# Reading a minibinder interface, one mutation at a time

The target is a bacterial protein containing a phosphomevalonate dehydratase small subunit-like domain, and the sequence used here may be just one domain of it.

Target sequence: MDVVNRPPGDGSTRPGPTRVVQGRVLVAGEGRGPLLSLTHPISFWGGVDPVRGTIVDPRHPQHGRSIKGTVLMVPTAVGSSSSSAIMLELLREGTAPAAILMGKADAILALGAVVGSELGYEPIPIVEVPAEQLADLFDGVLIEVDRDGVVRINE

The binding site lies mostly on two helical stretches of the target, with neighboring loops and strands around the edge. Facing it is a helical minibinder of 67 residues.

Starting binder: NLYKKFLNEPADDAVKLIKEVVKYLRPDIEYLRKNEPKMSDEEARKEGQRIGQKGVEYAVKKIAEAN

Backbone model:
């Protein structure tokens, strides 16, 4: 019996989360994906193309990045009444993030997601988490968000 | 400043407002869901956008009335 070999989960794999953060739920859902942390404020109206799920504001340093399937960290919301429509279109098109983490709750963006869920589009979790709790994470780290707003980070 | 106050309060207050707005929008949402198979993609998208905008307008009104 080769008992010196380790079971799955050796140093090349992280079998459980290295960090768990409790957020405040705006929209319940489940989602997982690579972190994309926005470095600058963005207005979803005019700054995000909902058909492609990409950042299109030419002045934004992350211009051209895809938000589709990410866990998107939005540190500070730029309030726009039209952002609910963009969120709804992202859900309709299937190009939305897998989850949204907000440094400060944005009820208008969240409203678009709730309307989409009511229409039968795939819901995504939207959770408020102070941005400083996640500030040291690298883009691409795997994050899982559950219905209770638990954010599981796999560093 | 009511909008900012609401955004800076616990998420529970934002959720309560969203639930009230969705209740107000319910007839529009149900109409769209029922009729979407008979609509073009463009028509359904525009109707969803109208519903979203109607909800935002109602939310702003409710915030203003709370002060």
């Amino acid at each position: 019996m080769d008992v010196v070999n380790r079971p799955p989960g050796d140093g090349s794999t992280r079998p459980g989360p290295t960090r768990v953060v409790q957020g405040r739920v705006l929209v319940a859902g489940e989602g997982r994906g690579p972190l994309l942390s926005l470095t600058h404020p963005i207005s979803f109206w005019g700054g995000v193309d909902p058909v492609r799920g990409t950042i299109v504001d030419p002045r934004h340093p992350q211009h051209g990045r895809s938000i589709k399937g990410t866990v998107l960290m939005v540190p500070t919301a730029v309030g726009s009444s039209s952002s609910s429509a963009i969120m709804l279109e992202l859900l309709r098109e299937g190009t939305a993030p897998a989850a949204i983490l907000m440094g400060k709750a944005d009820a208008i963006l969240a409203l678009g997601a709730v309307v989409g869920s009511e229409l039968g589009y795939e819901p995504i979790p939207i959770v408020e988490v102070p941005a400083e709790q996640l500030a040291d994470l690298f883009d691409g780290v795997l994050i899982e968000v559950d219905r209770d707003g638990v954010v599981r980070i796999n560093e | 400043n009511l909008y900012k106050k609401f955004l800076n309060e616990p998420a529970d207050d934002a959720v309560k407002l969203i639930k009230e707005v969705v209740k107000y929008l319910r007839p529009d949402i149900e109409y769209l869901r029922k009729n979407e198979p008979k609509m073009s993609d463009e028509e359904a998208r525009k109707e969803g956008q109208r519903i979203g905008q109607k909800g935002v307008e109602y939310a702003v009104k409710k915030i203003a009335e709370a002060n």

Every structure and outcome below is computed rather than measured, with effects on binding judged from the interfaces of predicted complexes. Each variant makes one mutation in the working design, the best binder so far, and is compared with it.

## Gly52→Met

Gly52 sits in the binder's third helix. With no side chain, it only grazes the target's Ser84 and Leu111. Here is the call for methionine: predicted binding is up, by a large margin.

Met52 reaches between the target's helical stretches, meeting Ser84, Ala85 and Leu88 on one side and Leu111, Gly112 and Val115 on the other. Its flexible, nonpolar side chain probably fills a hollow that glycine leaves empty, burying greasy surface away from water. Methionine also favors a helix more than glycine does. Met52 joins the working design.

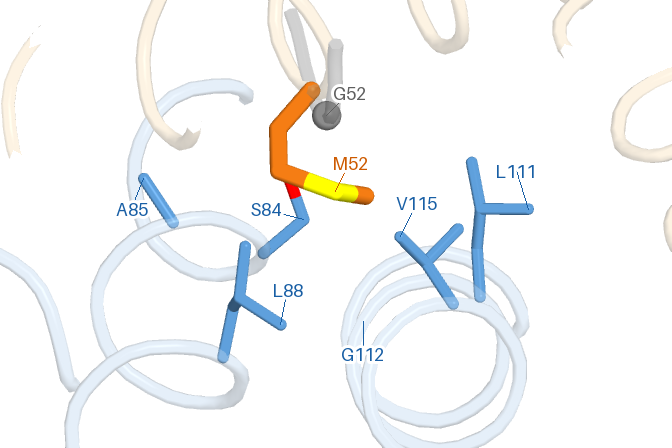
Gly52→Met beside the target's Ser84, Leu88, Leu111 and Val115, with the old side chain in gray, the new one in orange and target residues in blue. Throughout, dashed lines are the polar contacts of just the one model drawn; the discussion ignores those that don't recur across predictions.

## Asp41→Asn

Asp41, early in the binder's third helix, forms a salt bridge with the target's Arg92. Asparagine has nearly the same shape without the charge. Assessed in the model, this variant performs like the working design.

Asn41 makes a hydrogen bond to the same arginine, which suggests that a neutral polar contact serves about as well as a charge pair here. Asp41 stays.

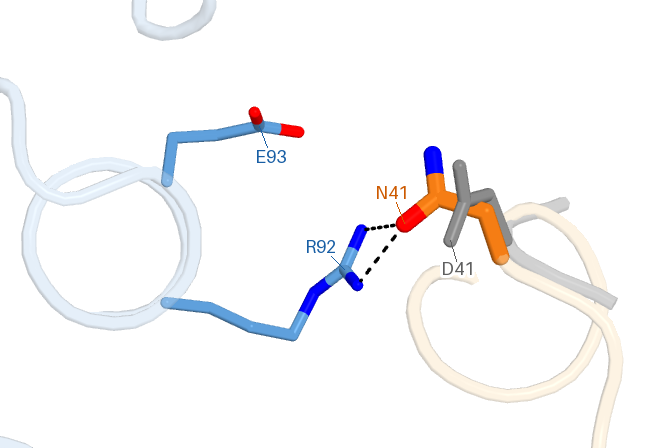
Asp41→Asn with the target's Arg92 and Glu93.

## Asp41→Glu

Glutamate keeps the negative charge that binder Asp41 offers to the target's Arg92 and extends it by one carbon. The change leaves predicted affinity about where it was.

Glu41 preserves the salt bridge but also lies near the target's negatively charged Glu93. Any benefit of the longer reach may be offset by repulsion, or the position may simply matter little. The mutation is not kept.

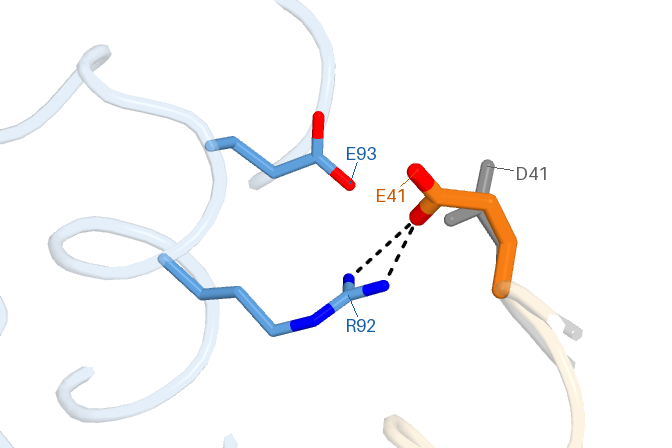
Asp41→Glu next to the target's Arg92 and Glu93.

## Leu7→Gln

Leu7, in the binder's first helix, rests against Ala77 and Gly79 in a target loop. For glutamine, the call is that predicted binding goes up.

Gln7 hydrogen-bonds to the target's Asp106 and to the backbone of Val78, while its own backbone bonds to that of target Ala107. It also lies against the target's Ala77, Asp106 and Ile108. Nearby, binder Phe6 gains contact with target Leu111, although some packing is lost elsewhere.

Loops often expose polar groups that leucine cannot pair with. An amide can both donate and accept hydrogen bonds, which likely explains the gain. The working design now carries Leu7→Gln + Gly52→Met.

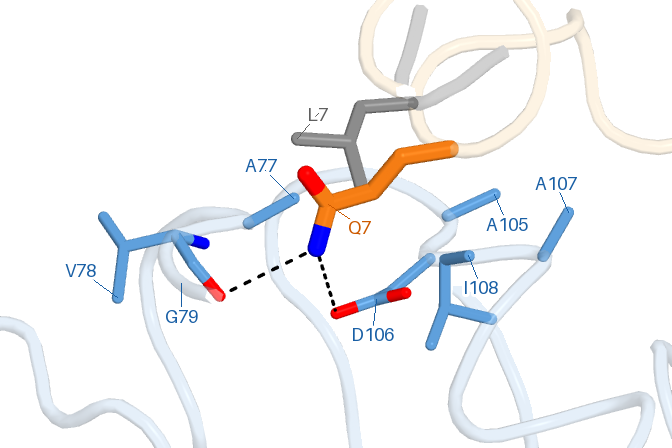
Leu7→Gln among the target's Ala77, Val78, Gly79, Asp106, Ala107 and Ile108.

## Gln7→Glu

This variant puts a carboxylate in place of the amide of binder Gln7, the residue bonded to the target's Val78, Asp106 and Ala107. It is predicted to underperform the working design.

Glu7 touches the target's Gly79 and Ile108, and the hydrogen bonds are gone. A charged glutamate side chain cannot donate a hydrogen bond and would tend to repel target Asp106, so matching glutamine's shape is apparently not enough. Gln7 stays.

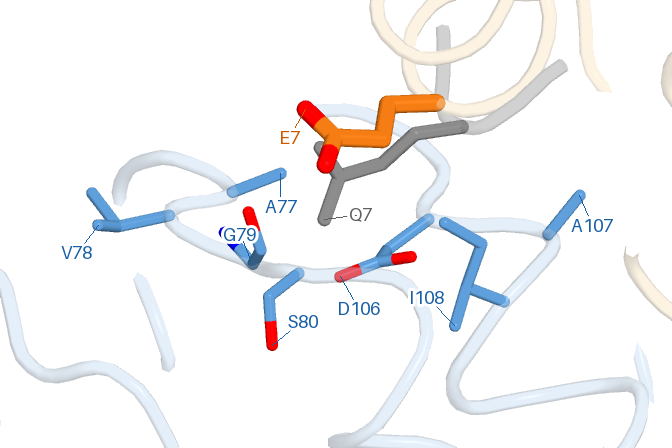
Gln7→Glu with the target's Val78, Gly79, Asp106 and Ile108.

## Val56→Glu

Val56, one helical turn beyond Met52 in the binder, leans on the target's Ile108. Changing it to glutamate decreases the computed affinity.

Glu56 leaves that isoleucine for the target's Ser81 and Ser84, hydrogen-bonding to Ser84 and the backbone of Ser82. These bonds probably fail to repay the lost nonpolar contact and the cost of drawing a charge partly out of water. The working design keeps Val56.

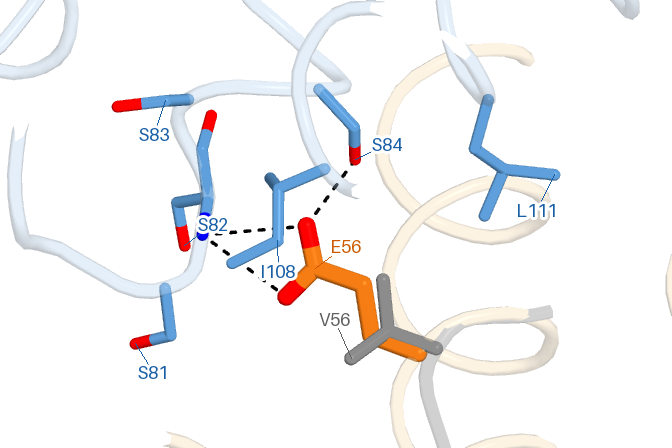
Val56→Glu near the target's Ser81, Ser82, Ser84 and Ile108.

## Arg33→Val

Arg33, in the binder's second helix, lies against the target's Leu119. The call for the short, branched valine: modelled binding is flat.

Val33 touches the same leucine, so neither arginine's charge nor its length seems necessary for this contact. With nothing gained, Arg33 remains.

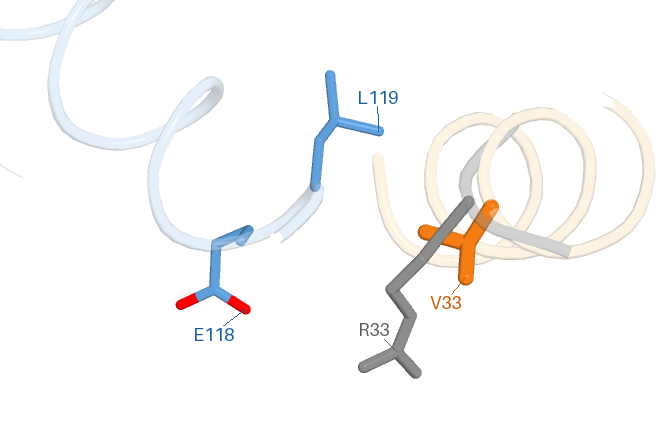
Arg33→Val beside the target's Glu118 and Leu119.

## Tyr3→Leu

In the working design, Tyr3 of the first helix contacts the target's Ser81. Assessed with leucine there, the binder is expected to perform about as before.

Leu3 keeps that contact and adds the target's Ile108, while binder Gln7 slips off target Ala77. This looks like an even trade, with no special need for the aromatic ring. Tyr3 is retained.

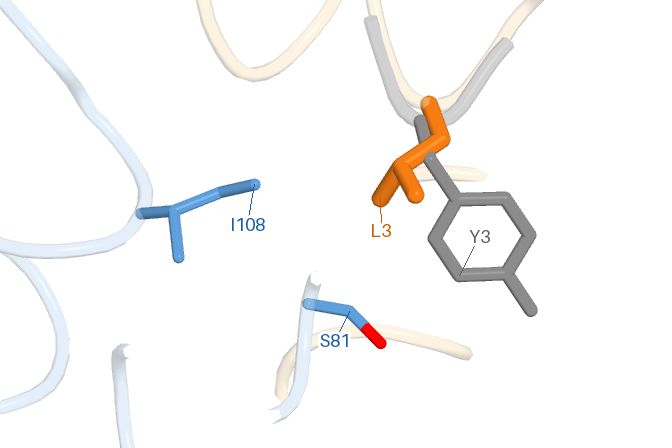
Tyr3→Leu with the target's Ser81 and Ile108.

## Gly48→Ile

Gly48 lies one turn before Met52 in the binder's third helix and only brushes the target's Leu88. Isoleucine at this position does not appreciably alter predicted affinity.

Ile48 settles against the target's Ala85, Leu88 and Glu89, while binder Asp41 loses a backbone hydrogen bond with target Arg92 and sits close to Glu93. The contacts do not clearly explain why the added packing brings no gain, though those shifts may offset it. Gly48 stays.

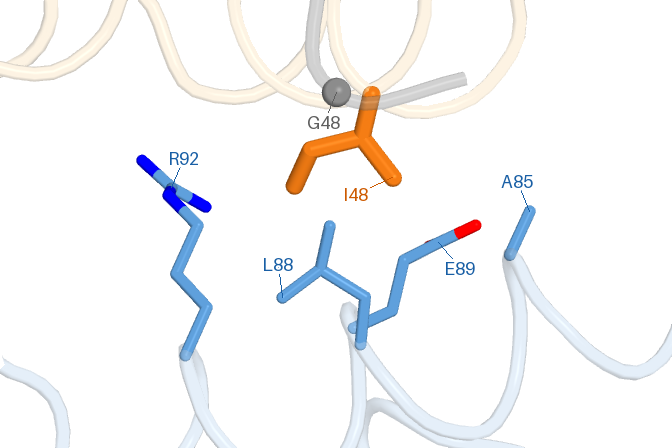
Gly48→Ile facing the target's Ala85, Leu88, Glu89 and Arg92.

## Gln7→Phe

Phenylalanine puts a nonpolar ring where binder Gln7 links the target's Val78 and Asp106. The call here is that predicted binding is down.

Phe7 lies along the target's Gly79, Ser80, Ser81 and Ile108 without any of glutamine's hydrogen bonds. The salt bridge from binder Asp12 to target Arg24 also disappears. Covering this polar patch seems to be worth less than bonding to it, and Gln7 is kept.

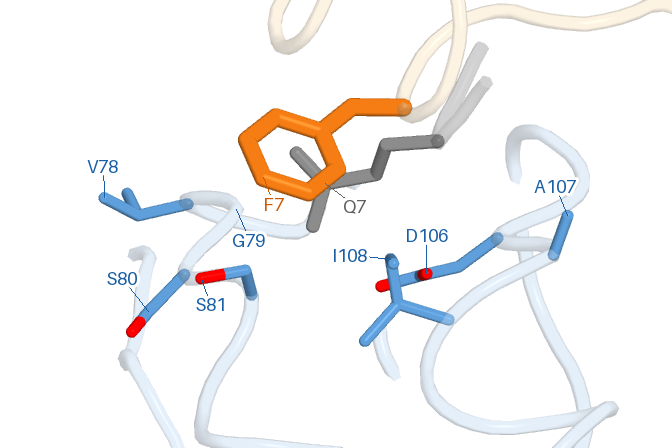
Gln7→Phe alongside the target's Gly79, Ser80, Ser81, Asp106 and Ile108.

## Arg33→Trp

Here a bulky tryptophan replaces binder Arg33 over the target's Leu119. In the prediction, the variant performs on a par with the working design.

Trp33 rests on that leucine and finds no new partner. Since arginine, valine and tryptophan all fare alike, this is probably a roomy edge of the interface. The working design is unchanged.

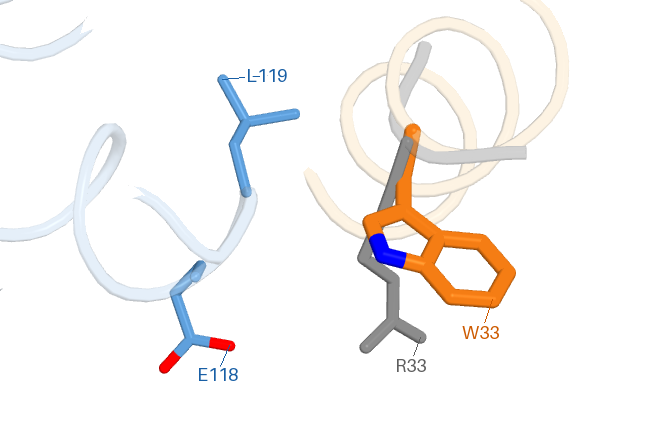
Arg33→Trp with the target's Glu118 and Leu119.

## Met52→Leu

Binder Met52 occupies the hollow lined by the target's Ser84, Ala85, Leu88, Leu111, Gly112 and Val115. Swapping it for the shorter, branched leucine leaves computed affinity essentially the same.

Leu52 reaches all the same target residues. The hollow appears to reward a nonpolar side chain of about this volume, with no particular need for sulfur. Met52 stays, with leucine a comparable alternative.

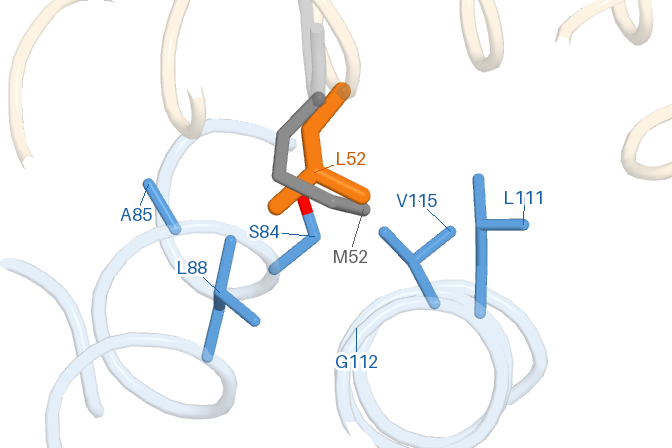
Met52→Leu among the target's Ser84, Ala85, Leu88, Leu111, Gly112 and Val115.

## Met52→Trp

Tryptophan brings a double ring to the place where binder Met52 nestles between the target's Leu88, Leu111 and Val115. The call for this mutation: predicted binding is down, and steeply.

Trp52 touches the target's Ser81, Ser84, Ala85 and Leu111 and hydrogen-bonds to Ser84, but it no longer reaches Leu88, Gly112 or Val115. Binder Gln7 also loses its bond to target Asp106. The ring system is likely too large to seat in the hollow, so it sits to one side and disturbs other contacts. Met52 is retained.

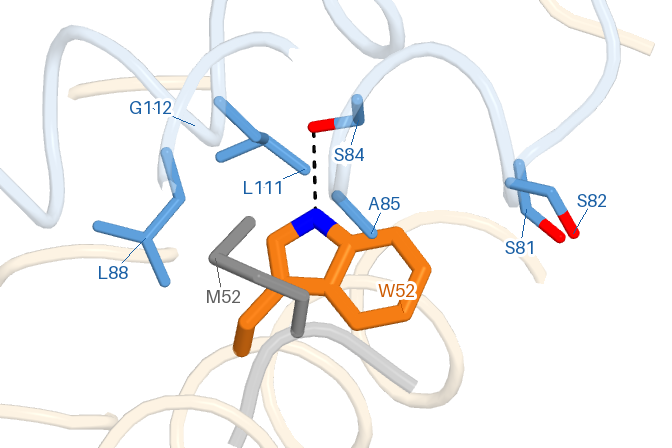
Met52→Trp with the target's Ser81, Ser84, Ala85, Leu88 and Leu111.

## Met52→Phe

Phenylalanine offers a single ring in place of binder Met52, whose target contacts run from Ser84 and Leu88 across to Leu111 and Val115. As modelled, the variant underperforms the working design.

Phe52 touches the same residues as methionine, so its partners alone do not explain the drop. Elsewhere, binder Phe6 loses its packing against target Leu111, as does binder Glu36 against target Tyr121. A rigid ring may fit only by nudging the rest of the binder. Met52 stays.

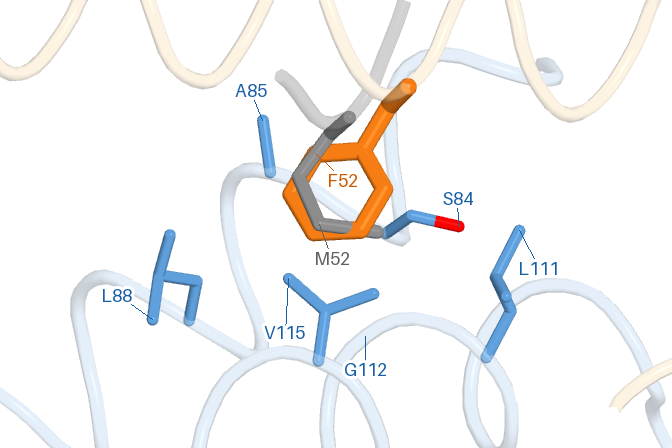
Met52→Phe amid the target's Ser84, Leu88, Leu111 and Val115.

## Phe6→Leu

Phe6, in the binder's first helix, covers the target's Ala107, Ile108 and Leu111. The change to leucine lowers the binder's predicted affinity.

Leu6 still touches target Ala107 and Ile108 and gains a backbone hydrogen bond with Ala107, but it misses Leu111. Next door, binder Gln7 loses its bonds to target Asp106 and Ala107. The larger ring probably both covers nonpolar surface and holds its neighbor in position. Phe6 is kept.

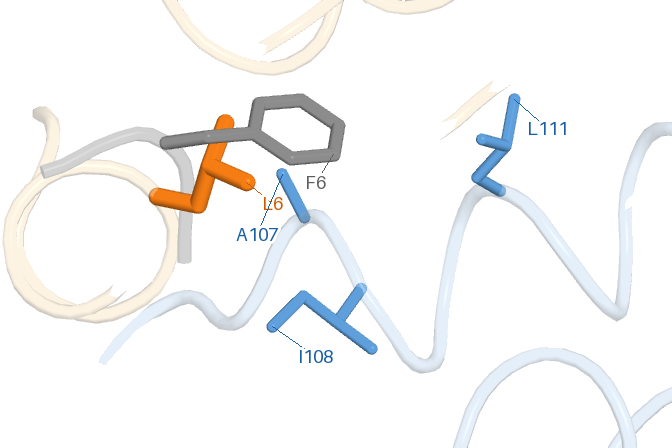
Phe6→Leu against the target's Ala107, Ile108 and Leu111.

## Gln7→Tyr

Tyrosine, a ring with a polar tip, replaces binder Gln7, the hydrogen-bonding partner of the target's Val78, Asp106 and Ala107. The call is that computed binding falls.

Tyr7 spreads across the target's Ala77, Val78, Gly79, Asp106 and Ile108 and bonds to the backbone of Gly79 and Ser80. Glutamine's bonds are lost, however, and binder Phe6 leaves target Leu111, as it does with glutamate or phenylalanine at position 7. Which groups are bonded seems to matter more than simply having hydrogen bonds. Gln7 remains.

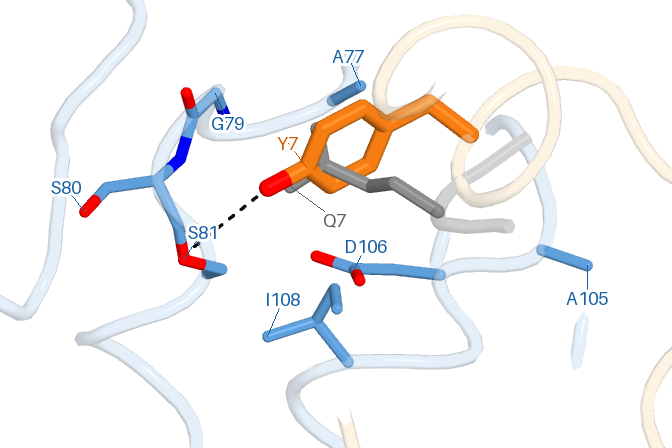
Gln7→Tyr with the target's Ala77, Gly79, Ser80, Asp106 and Ile108.

## Arg45→Tyr

Arg45, in the binder's third helix, lies against the target's Glu89. Assessed with tyrosine in its place, the binder is predicted to perform like the working design.

Tyr45 rests on the same glutamate. Binder Glu36 gains a salt bridge with target Arg92, while binder Asp41 comes near the like-charged target Glu93. The positive charge at position 45 seems to contribute little, and the mutation is not adopted.

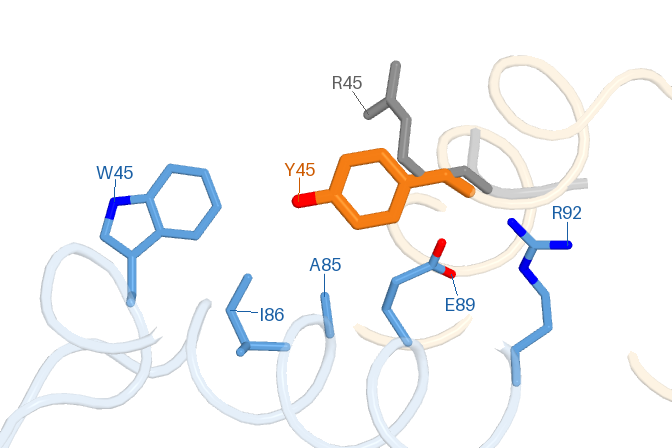
Arg45→Tyr near the target's Trp45, Ala85, Ile86, Glu89 and Arg92.

## Leu7→Gln + Gly52→Met

The best design overall carries Leu7→Gln + Gly52→Met. Its predicted binding is far better than that of the starting binder, and its interface is modelled with confidence.

Final binder: NLYKKFQNEPADDAVKLIKEVVKYLRPDIEYLRKNEPKMSDEEARKEGQRIMQKGVEYAVKKIAEAN

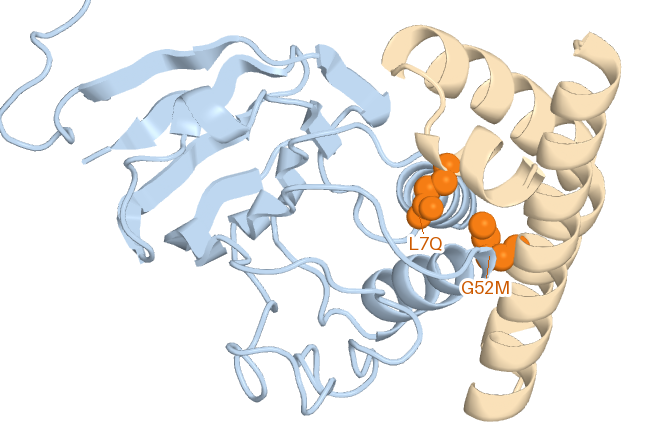
The whole final complex, with the target in pale blue, the binder in pale orange and the side chains from Leu7→Gln + Gly52→Met as orange spheres.

## What this target wants from a binder

Above all, the predictions favor a medium-sized, nonaromatic hydrophobic side chain at binder position 52, seated among the target's Leu88, Leu111 and Val115. Methionine and leucine do about equally well. Phenylalanine fares worse, and glycine and tryptophan far worse.

At the target's loops, they favor glutamine at binder position 7, where a neutral amide can link Asp106 with the Val78 backbone. Leucine, glutamate, phenylalanine and tyrosine all rank below it. Nonpolar cover for the target's Ile108 and its surroundings also appears to count, with phenylalanine preferred to leucine at binder position 6 and valine to glutamate at 56.

Binder positions 3, 33, 41, 45 and 48 accept the substitutions tried with little predicted effect. The binder's second helix also lays Ile18, Val21, Ile29 and Leu32 along the target and pairs Arg26 with target Glu118, though no variant tests those positions.

The predictions argue against leaving the hollow at binder position 52 empty or crowding it with a ring, against placing glutamate at 7 or 56, and against changes that pull binder Phe6 and Gln7 away from their partners.